The target is an S1 motif domain-containing protein from Acidimicrobiales.

Target sequence: MVEGTVVRVDKDEVLLDIGYKSEGVIPPRELPIRNGVDPSEIFAVGEKIEAVVLQREDKEGRLVLSKKRAQYERAWGGNRGDQRG

Starting binder: SPSEEELLINLISLFEIAENVLKKVKDKKEAKKLRKELKKLFKKGIENDLEDGIDALQSFIIEVRKIIN

The two are predicted to dock like this:
């Protein structure tokens, strides 16, 4: 789980500065909003968002992030045991 | 189509976003009134229709951002 600052909100995606050499992008399907809603009406530049990295780099060299996955992990992930050696 | 679990995750995420946006409302009386409305909309979504709840919270956030701008 990473925290980023919104640096740009496009019509269908949200871009975050997460303190990495590449910026992160949350594609529309990974935002917790309905299709057709403009993300700029929900998210604003300068706001902090927690997200989970899904892929290290897309075609533009950006990290692909998920707000939905981050929320899932916060809601249900806290008491999940994983096997440890 | 999204599962009920995915819809619930989206609704809870929007509730969190709405709470954070409300922190920007400087008028404490207005913020308290808006938070009561937010809880009502969230509860209604949980109890009745998750998709309608999602729409209501999105509209709520949009309207609150107009107040703080």
């Amino acid at each position: 789980m990473v925290e980023g600052t919104v640096v740009r909100v496009d019509k269908d995606e949200v871009l975050l500065d997460i303190g990495y050499k590449s910026e992160g992008v949350i594609p529309p399907r990974e935002l917790p909003i309905r299709n057709g809603v403009d993300p700029s009406e929900i998210f604003a530049v300068g706001e902090k968002i927690e997200a989970v990295v899904l892929q290290r780099e897309d075609k533009e060299g950006r990290l692909v992030l998920s707000k939905k996955r981050a929320q899932y992990e916060r809601a249900w992930g806290g008491n999940r045991g994983d096997q440890r050696g | 189509s999204p599962s009920e679990e995915e819809l619930l995750i989206n609704l809870i995420s929007l509730f969190e976003i709405a709470e954070n946006v409300l922190k920007k409302v400087k008028d404490k009386k207005e913020a308290k009134k808006l938070r009561k409305e937010l809880k009502k909309l969230f509860k209604k979504g949980i109890e009745n229709d998750l998709e309608d709840g999602i729409d209501a919270l999105q509209s709520f956030i949009i309207e609150v951002r107009k107040i703080i701008n």

All structures and effects on binding here are a prediction model's presumably reasonable guesses, not measurements.

## L8F, N10F, K24P, R65Q

What happens when the binder takes L8F, N10F, K24P and R65Q? L8 has no consistent partner, N10 touches target P32, and K24 and R65 form salt bridges with target E47. R65 also meets target F43 and hydrogen-bonds to the I42 backbone.

The candidate ranks far lower than the start and cannot be placed reliably. Losing both positive partners of E47 may contribute, and proline could disrupt helix 1.

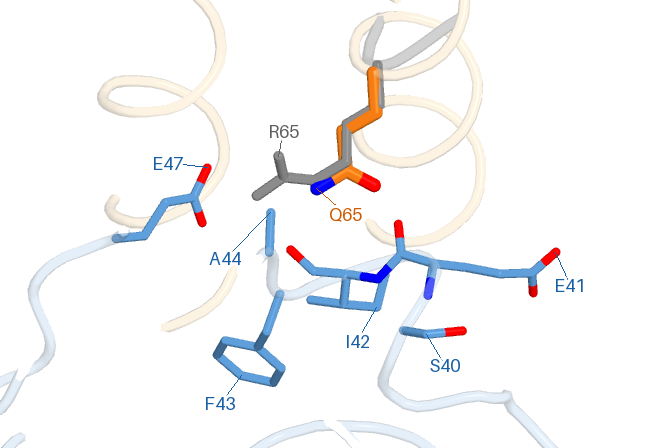
R65Q overlaid on the earlier pose, with the old side chain gray, the new one orange, and target residues including I42, F43 and E47 blue. These views use one predicted model apiece and draw its polar contacts as dashes; the text follows the consensus of the predictions, so the two can differ.

## E16K

How does E16K fare, reversing a helix 1 charge that pairs with target R74?

It is expected to reduce affinity, and its binding position is uncertain. Lysine probably faces repulsion from this basic patch.

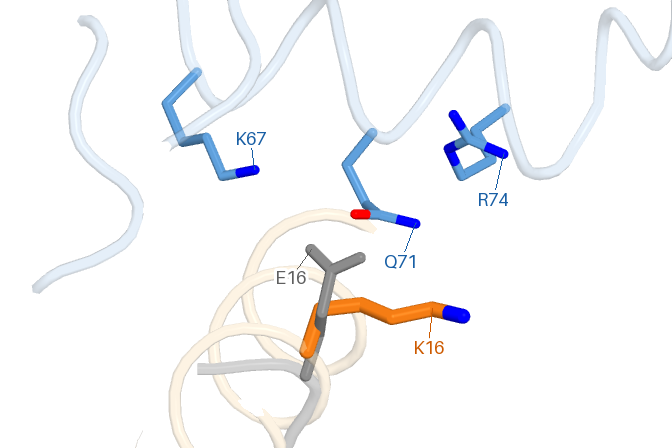
E16K beside target K67, Q71 and R74.

## E5K, I9M, I12M, S13A

What about E5K, I9M, I12M and S13A along helix 1? E5 grazes target Y72, I9 meets target K68, Q71, Y72 and W76, I12 touches Q71, and S13 touches target P32 and Q71.

This candidate greatly outperforms the start in silico and becomes the incumbent. On the target, K5 now rests against Y72, M9 against K68, R69 and Y72, M12 against Q71, Y72 and W76, and A13 against P32 and K68. Flexible methionines may fit better around Y72, though this comparison cannot divide the credit.

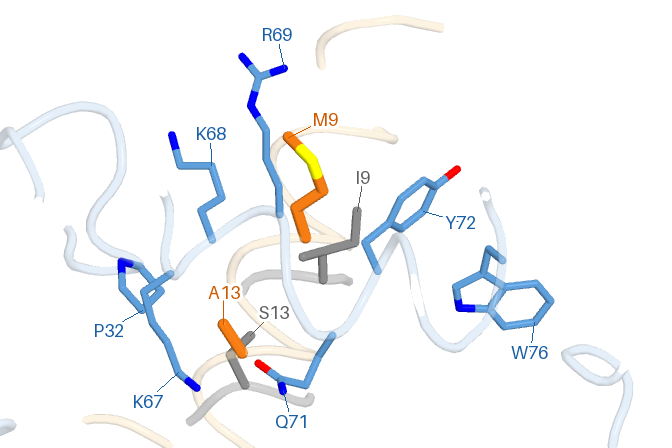
I9M and S13A among target residues including P32, K68, R69 and Y72.

## L14M, E16T, I54V, D55E

What follows from L14M, E16T, I54V and D55E? L14 touches target P32, while E16 now pairs with target K67, touches Q71 and lies near the like-charged E50. In helix 3, I54 meets target R34 and D55 hydrogen-bonds to target N35.

The set is predicted to be damaging. M14 adds target I33, T16 hydrogen-bonds to K67 and keeps Q71, V54 keeps R34, and E55 only brushes R34. Losing the salt bridge and the N35 bond may outweigh the added packing.

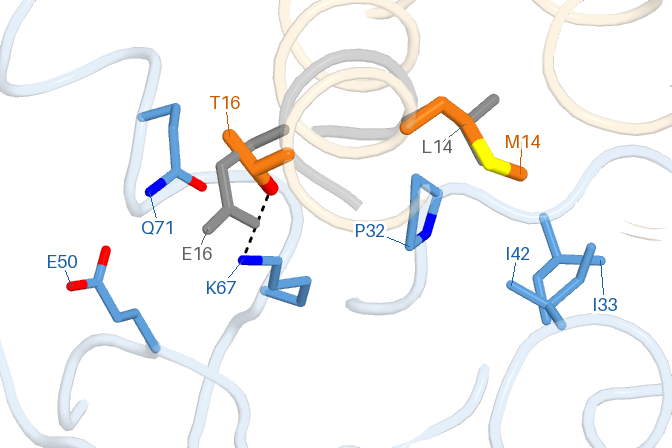
E16T and L14M near target P32, I33, K67 and Q71.

## M9Y

What does M9Y do where methionine lies against target K68, R69 and Y72?

It underperforms the incumbent in silico. Y9 retains only Y72, while binder K5 loses Y72 and M12 loses target Y72 and W76. The rigid ring probably crowds its neighbours away.

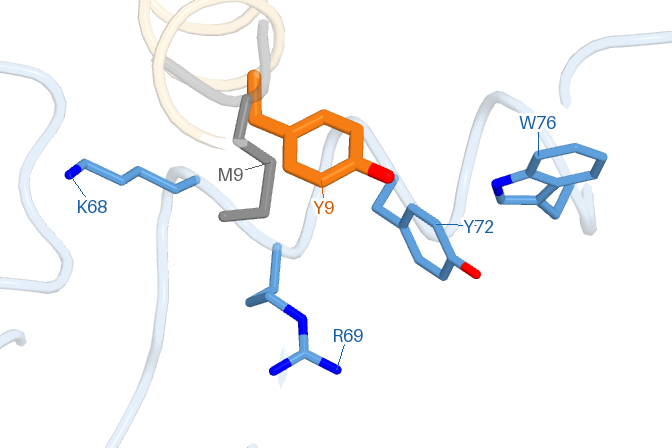
M9Y with target K68, R69, Y72 and W76.

## E6S, K24V, Q58N, R65K

Where do E6S, K24V, Q58N and R65K lead? E6 pairs with target K68, and K24 and R65 with target E47. Q58 and R65 hydrogen-bond to the target backbone at R34 and I42, respectively.

A large reduction in affinity is expected, and no dependable complex emerges. Serine and valine cannot form salt bridges, and the shorter N58 and K65 may miss the backbone.

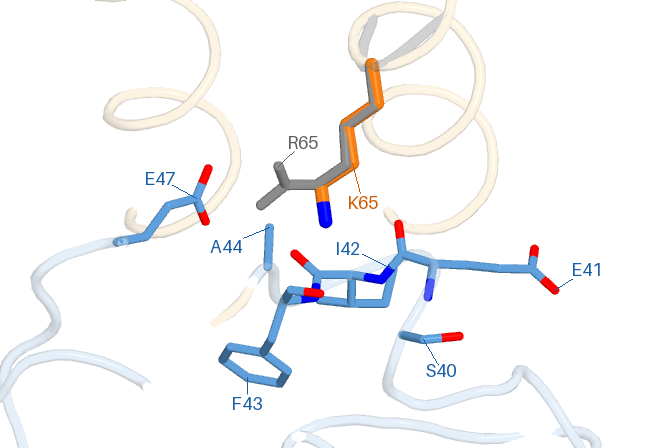
R65K overlaid on the earlier pose, near target I42, F43 and E47.

## E6M, L14I, E16R, Q58M

How do E6M, L14I, E16R and Q58M compare? E6 and E16 pair with target K68 and K67, L14 touches target P32, and Q58 bonds to the target's R34 backbone.

The candidate ranks far lower, without a trustworthy placement. Removing both acids that face the target's lysines is a plausible cause, as is losing the glutamine amide.

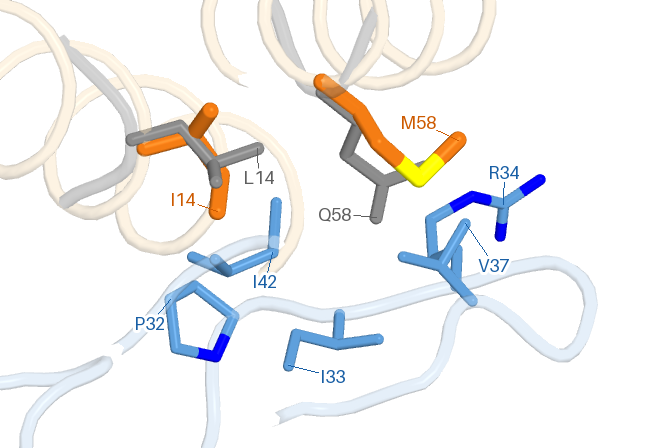
Q58M and L14I overlaid on the earlier pose, near target P32, R34 and V37.

## E6N, L14F, R65W

What if E6N, L14F and R65W replace the partners of target K68, P32 and E47, respectively?

Together they are predicted to be severely damaging, leaving the contacts unresolved. The neutral replacements cannot keep the salt bridges, and the aromatic rings may be too bulky.

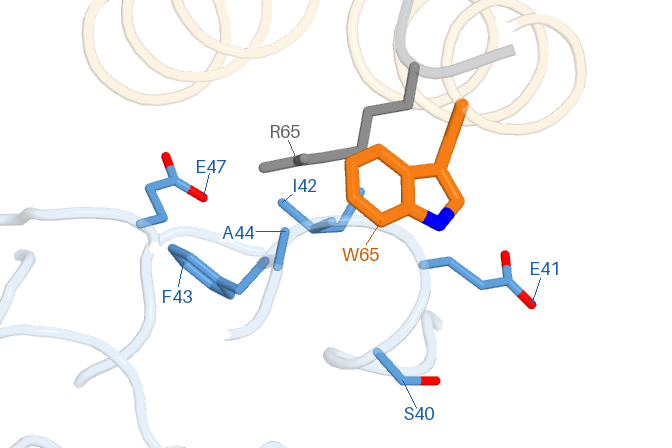
R65W beside target I42, F43 and E47.

## E16D

What comes of E16D, which shortens the acid contacting target K67 and Q71 near target E50?

It is expected to enhance affinity and is carried forward. D16 keeps the same neighbours, while binder N10 gains contact with target K68 and A13 with K67. The shorter side chain may let helix 1 settle closer.

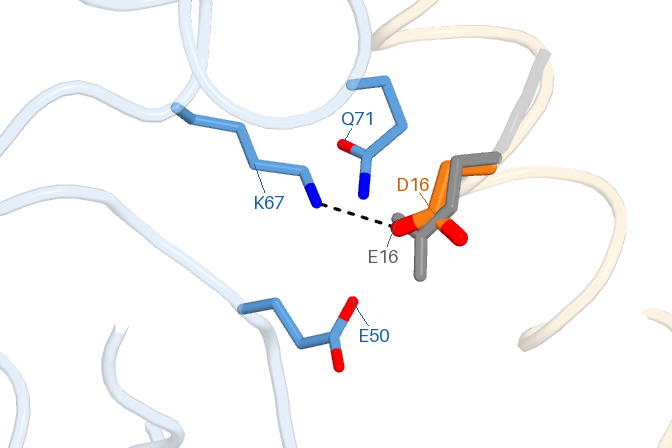
E16D with target E50, K67 and Q71.

## M9L, I62T, R65Q

How does the binder respond to M9L, I62T and R65Q? M9 meets target K68, R69 and Y72, I62 touches target E41, and R65 holds target E47 and the I42 backbone.

It badly underperforms in silico, with no reliable binding arrangement. Losing arginine's charge is one possible reason, but poorer packing at 9 or 62 could also matter.

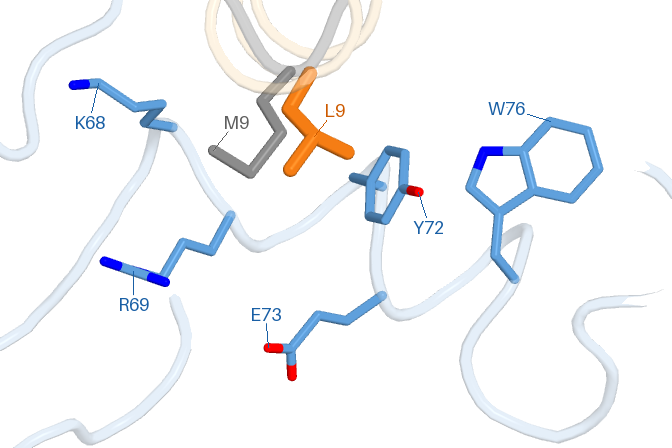
M9L overlaid on the earlier pose, near target K68, R69 and Y72.

## L14R, I54L, I62W

What is the effect of L14R, I54L and I62W, at positions resting on target P32, R34 and E41, respectively?

The substitutions are expected to reduce affinity sharply, and the binder's position is unclear. Arginine may suit the nonpolar proline contact poorly, while tryptophan may crowd E41.

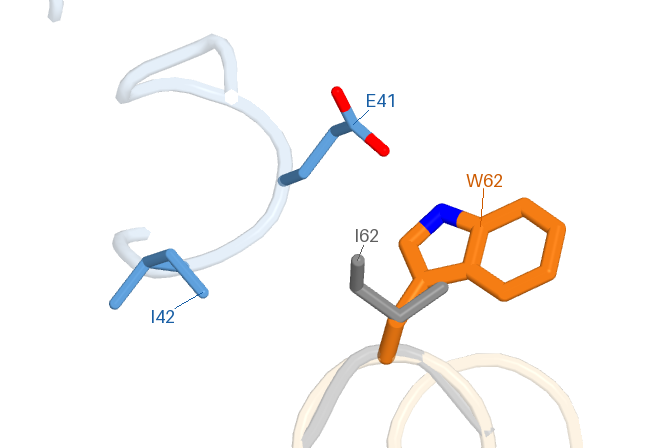
I62W overlaid on the earlier pose, beside target E41 and I42.

## D16N, L22I, I54V

What do D16N, L22I and I54V bring? D16 pairs with target K67 near target E50, L22 has no regular target partner, and I54 touches target R34.

The combination is predicted to be advantageous and becomes the incumbent. N16 hydrogen-bonds to K67 and keeps target Q71, I22 stays out of steady contact, and V54 retains R34. Relief of repulsion from E50 might help, but no substitution is isolated.

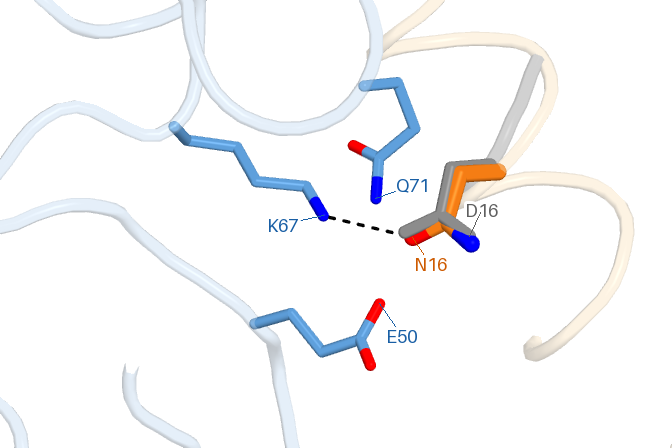
D16N with target E50, K67 and Q71.

## F15K, N16D, S59A

What changes with F15K, N16D and S59A? N16 contacts target K67 and Q71, whereas F15 and S59 make no lasting target contact.

They are predicted to be tolerated, ranking about level, so the incumbent stays. K15 and A59 gain no partners, and D16 regains both the K67 salt bridge and its closeness to target E50. Attraction and repulsion may roughly cancel, which cautions against crediting asparagine alone for the previous gain.

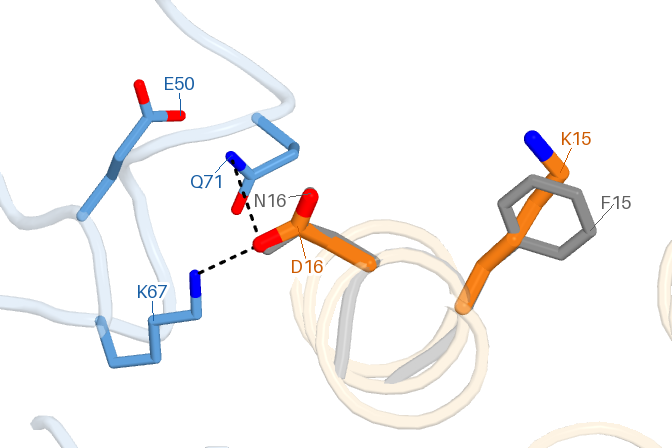
N16D and F15K, shown with target E50, K67 and Q71.

## E6R, D55E, R65E

How do E6R, D55E and R65E affect positions salt-bridged to target K68, R34 and E47, respectively?

The candidate ranks far lower and yields no credible complex. Both charge reversals would set like charges face to face, probably turning attraction into repulsion.

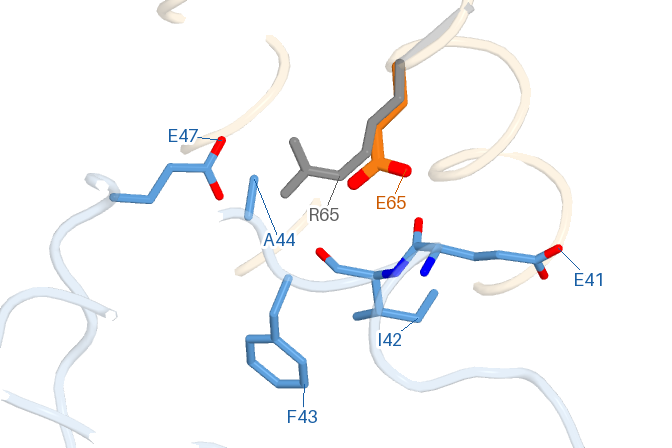
R65E overlaid on the earlier pose, near target I42, F43 and E47.

## M9I

What happens when M9I restores the starting residue where methionine touches target K68, R69 and Y72?

This alone is predicted to be highly damaging. I9 keeps K68 and Y72 but misses R69. Binder L8 and M12 lose Y72 and N10 loses K68, although M12 gains target A75 and A13 gains target Q71. Branching near the backbone may disturb how the helix sits, suggesting that I9M mattered in the earlier gain.

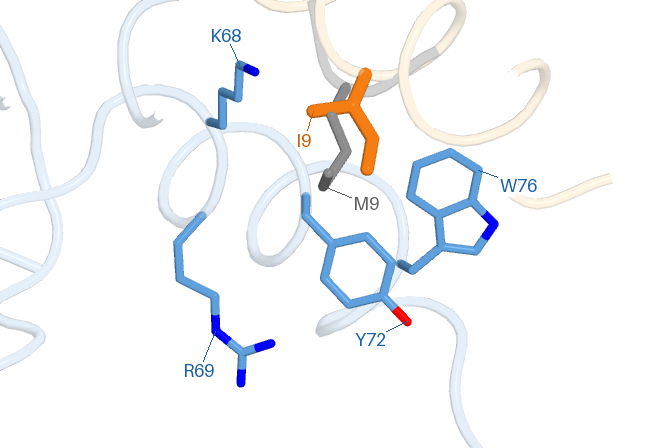
M9I with target K68, R69, Y72 and W76.

## E51D, Q58K, I62Y

What results from E51D, Q58K and I62Y in helix 3? E51 pairs with target R34, Q58 bonds to that residue's backbone and touches target V37, and I62 meets target E41.

The candidate strongly underperforms in silico, and its contacts cannot be assigned. Aspartate may fall short of R34, lysine may repel it, and tyrosine may be too large.

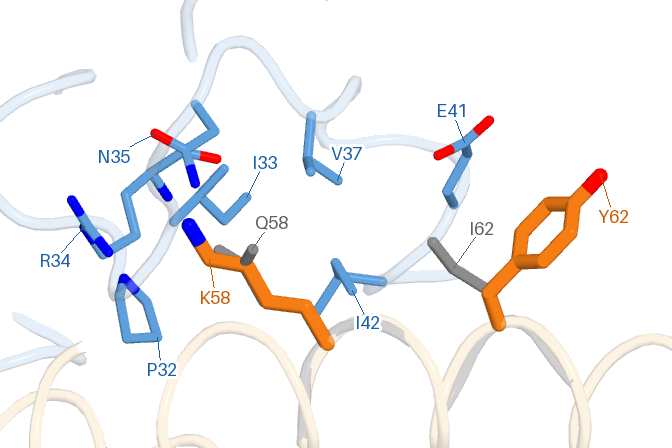
Q58K and I62Y overlaid on the earlier pose, near target R34, V37 and E41.

## The resulting design

Which design leads overall? It carries E5K, I9M, I12M, S13A, E16N, L22I and I54V, ranks far higher than the start, and has a confidently predicted interface.

Final binder: SPSEKELLMNLMALFNIAENVIKKVKDKKEAKKLRKELKKLFKKGIENDLEDGVDALQSFIIEVRKIIN

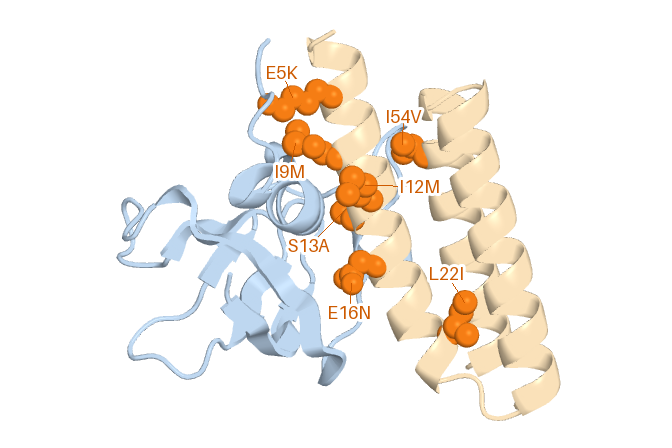
The final complex, with the target pale blue, the binder pale orange, and side chains that differ from the start as orange spheres.

What does this target want from a binder? On helix 1, the predictions favor flexible methionine at 9 against target K68, R69 and Y72, over either isoleucine or tyrosine. M12 beside target Y72 and a small A13 beside target P32 fit too, though they arrived in a group. Position 16 favors a short polar partner for target K67, either aspartate or asparagine.

The predictions also favor keeping complementary charges: binder E6 for target K68, K24 and R65 for target E47, and E51 and D55 for target R34. Binder Q58 and R65 supply hydrogen bonds to the target backbone, while aliphatic L14, I17, V54, I61 and I62 provide packing. Support for these is less direct, since I17 and I61 are never varied and the rest change only in groups.

The predictions disfavor positive charge at 16 and, as far as the combinations show, replacing E6, Q58 or R65, or putting bulky rings at 14 or 62.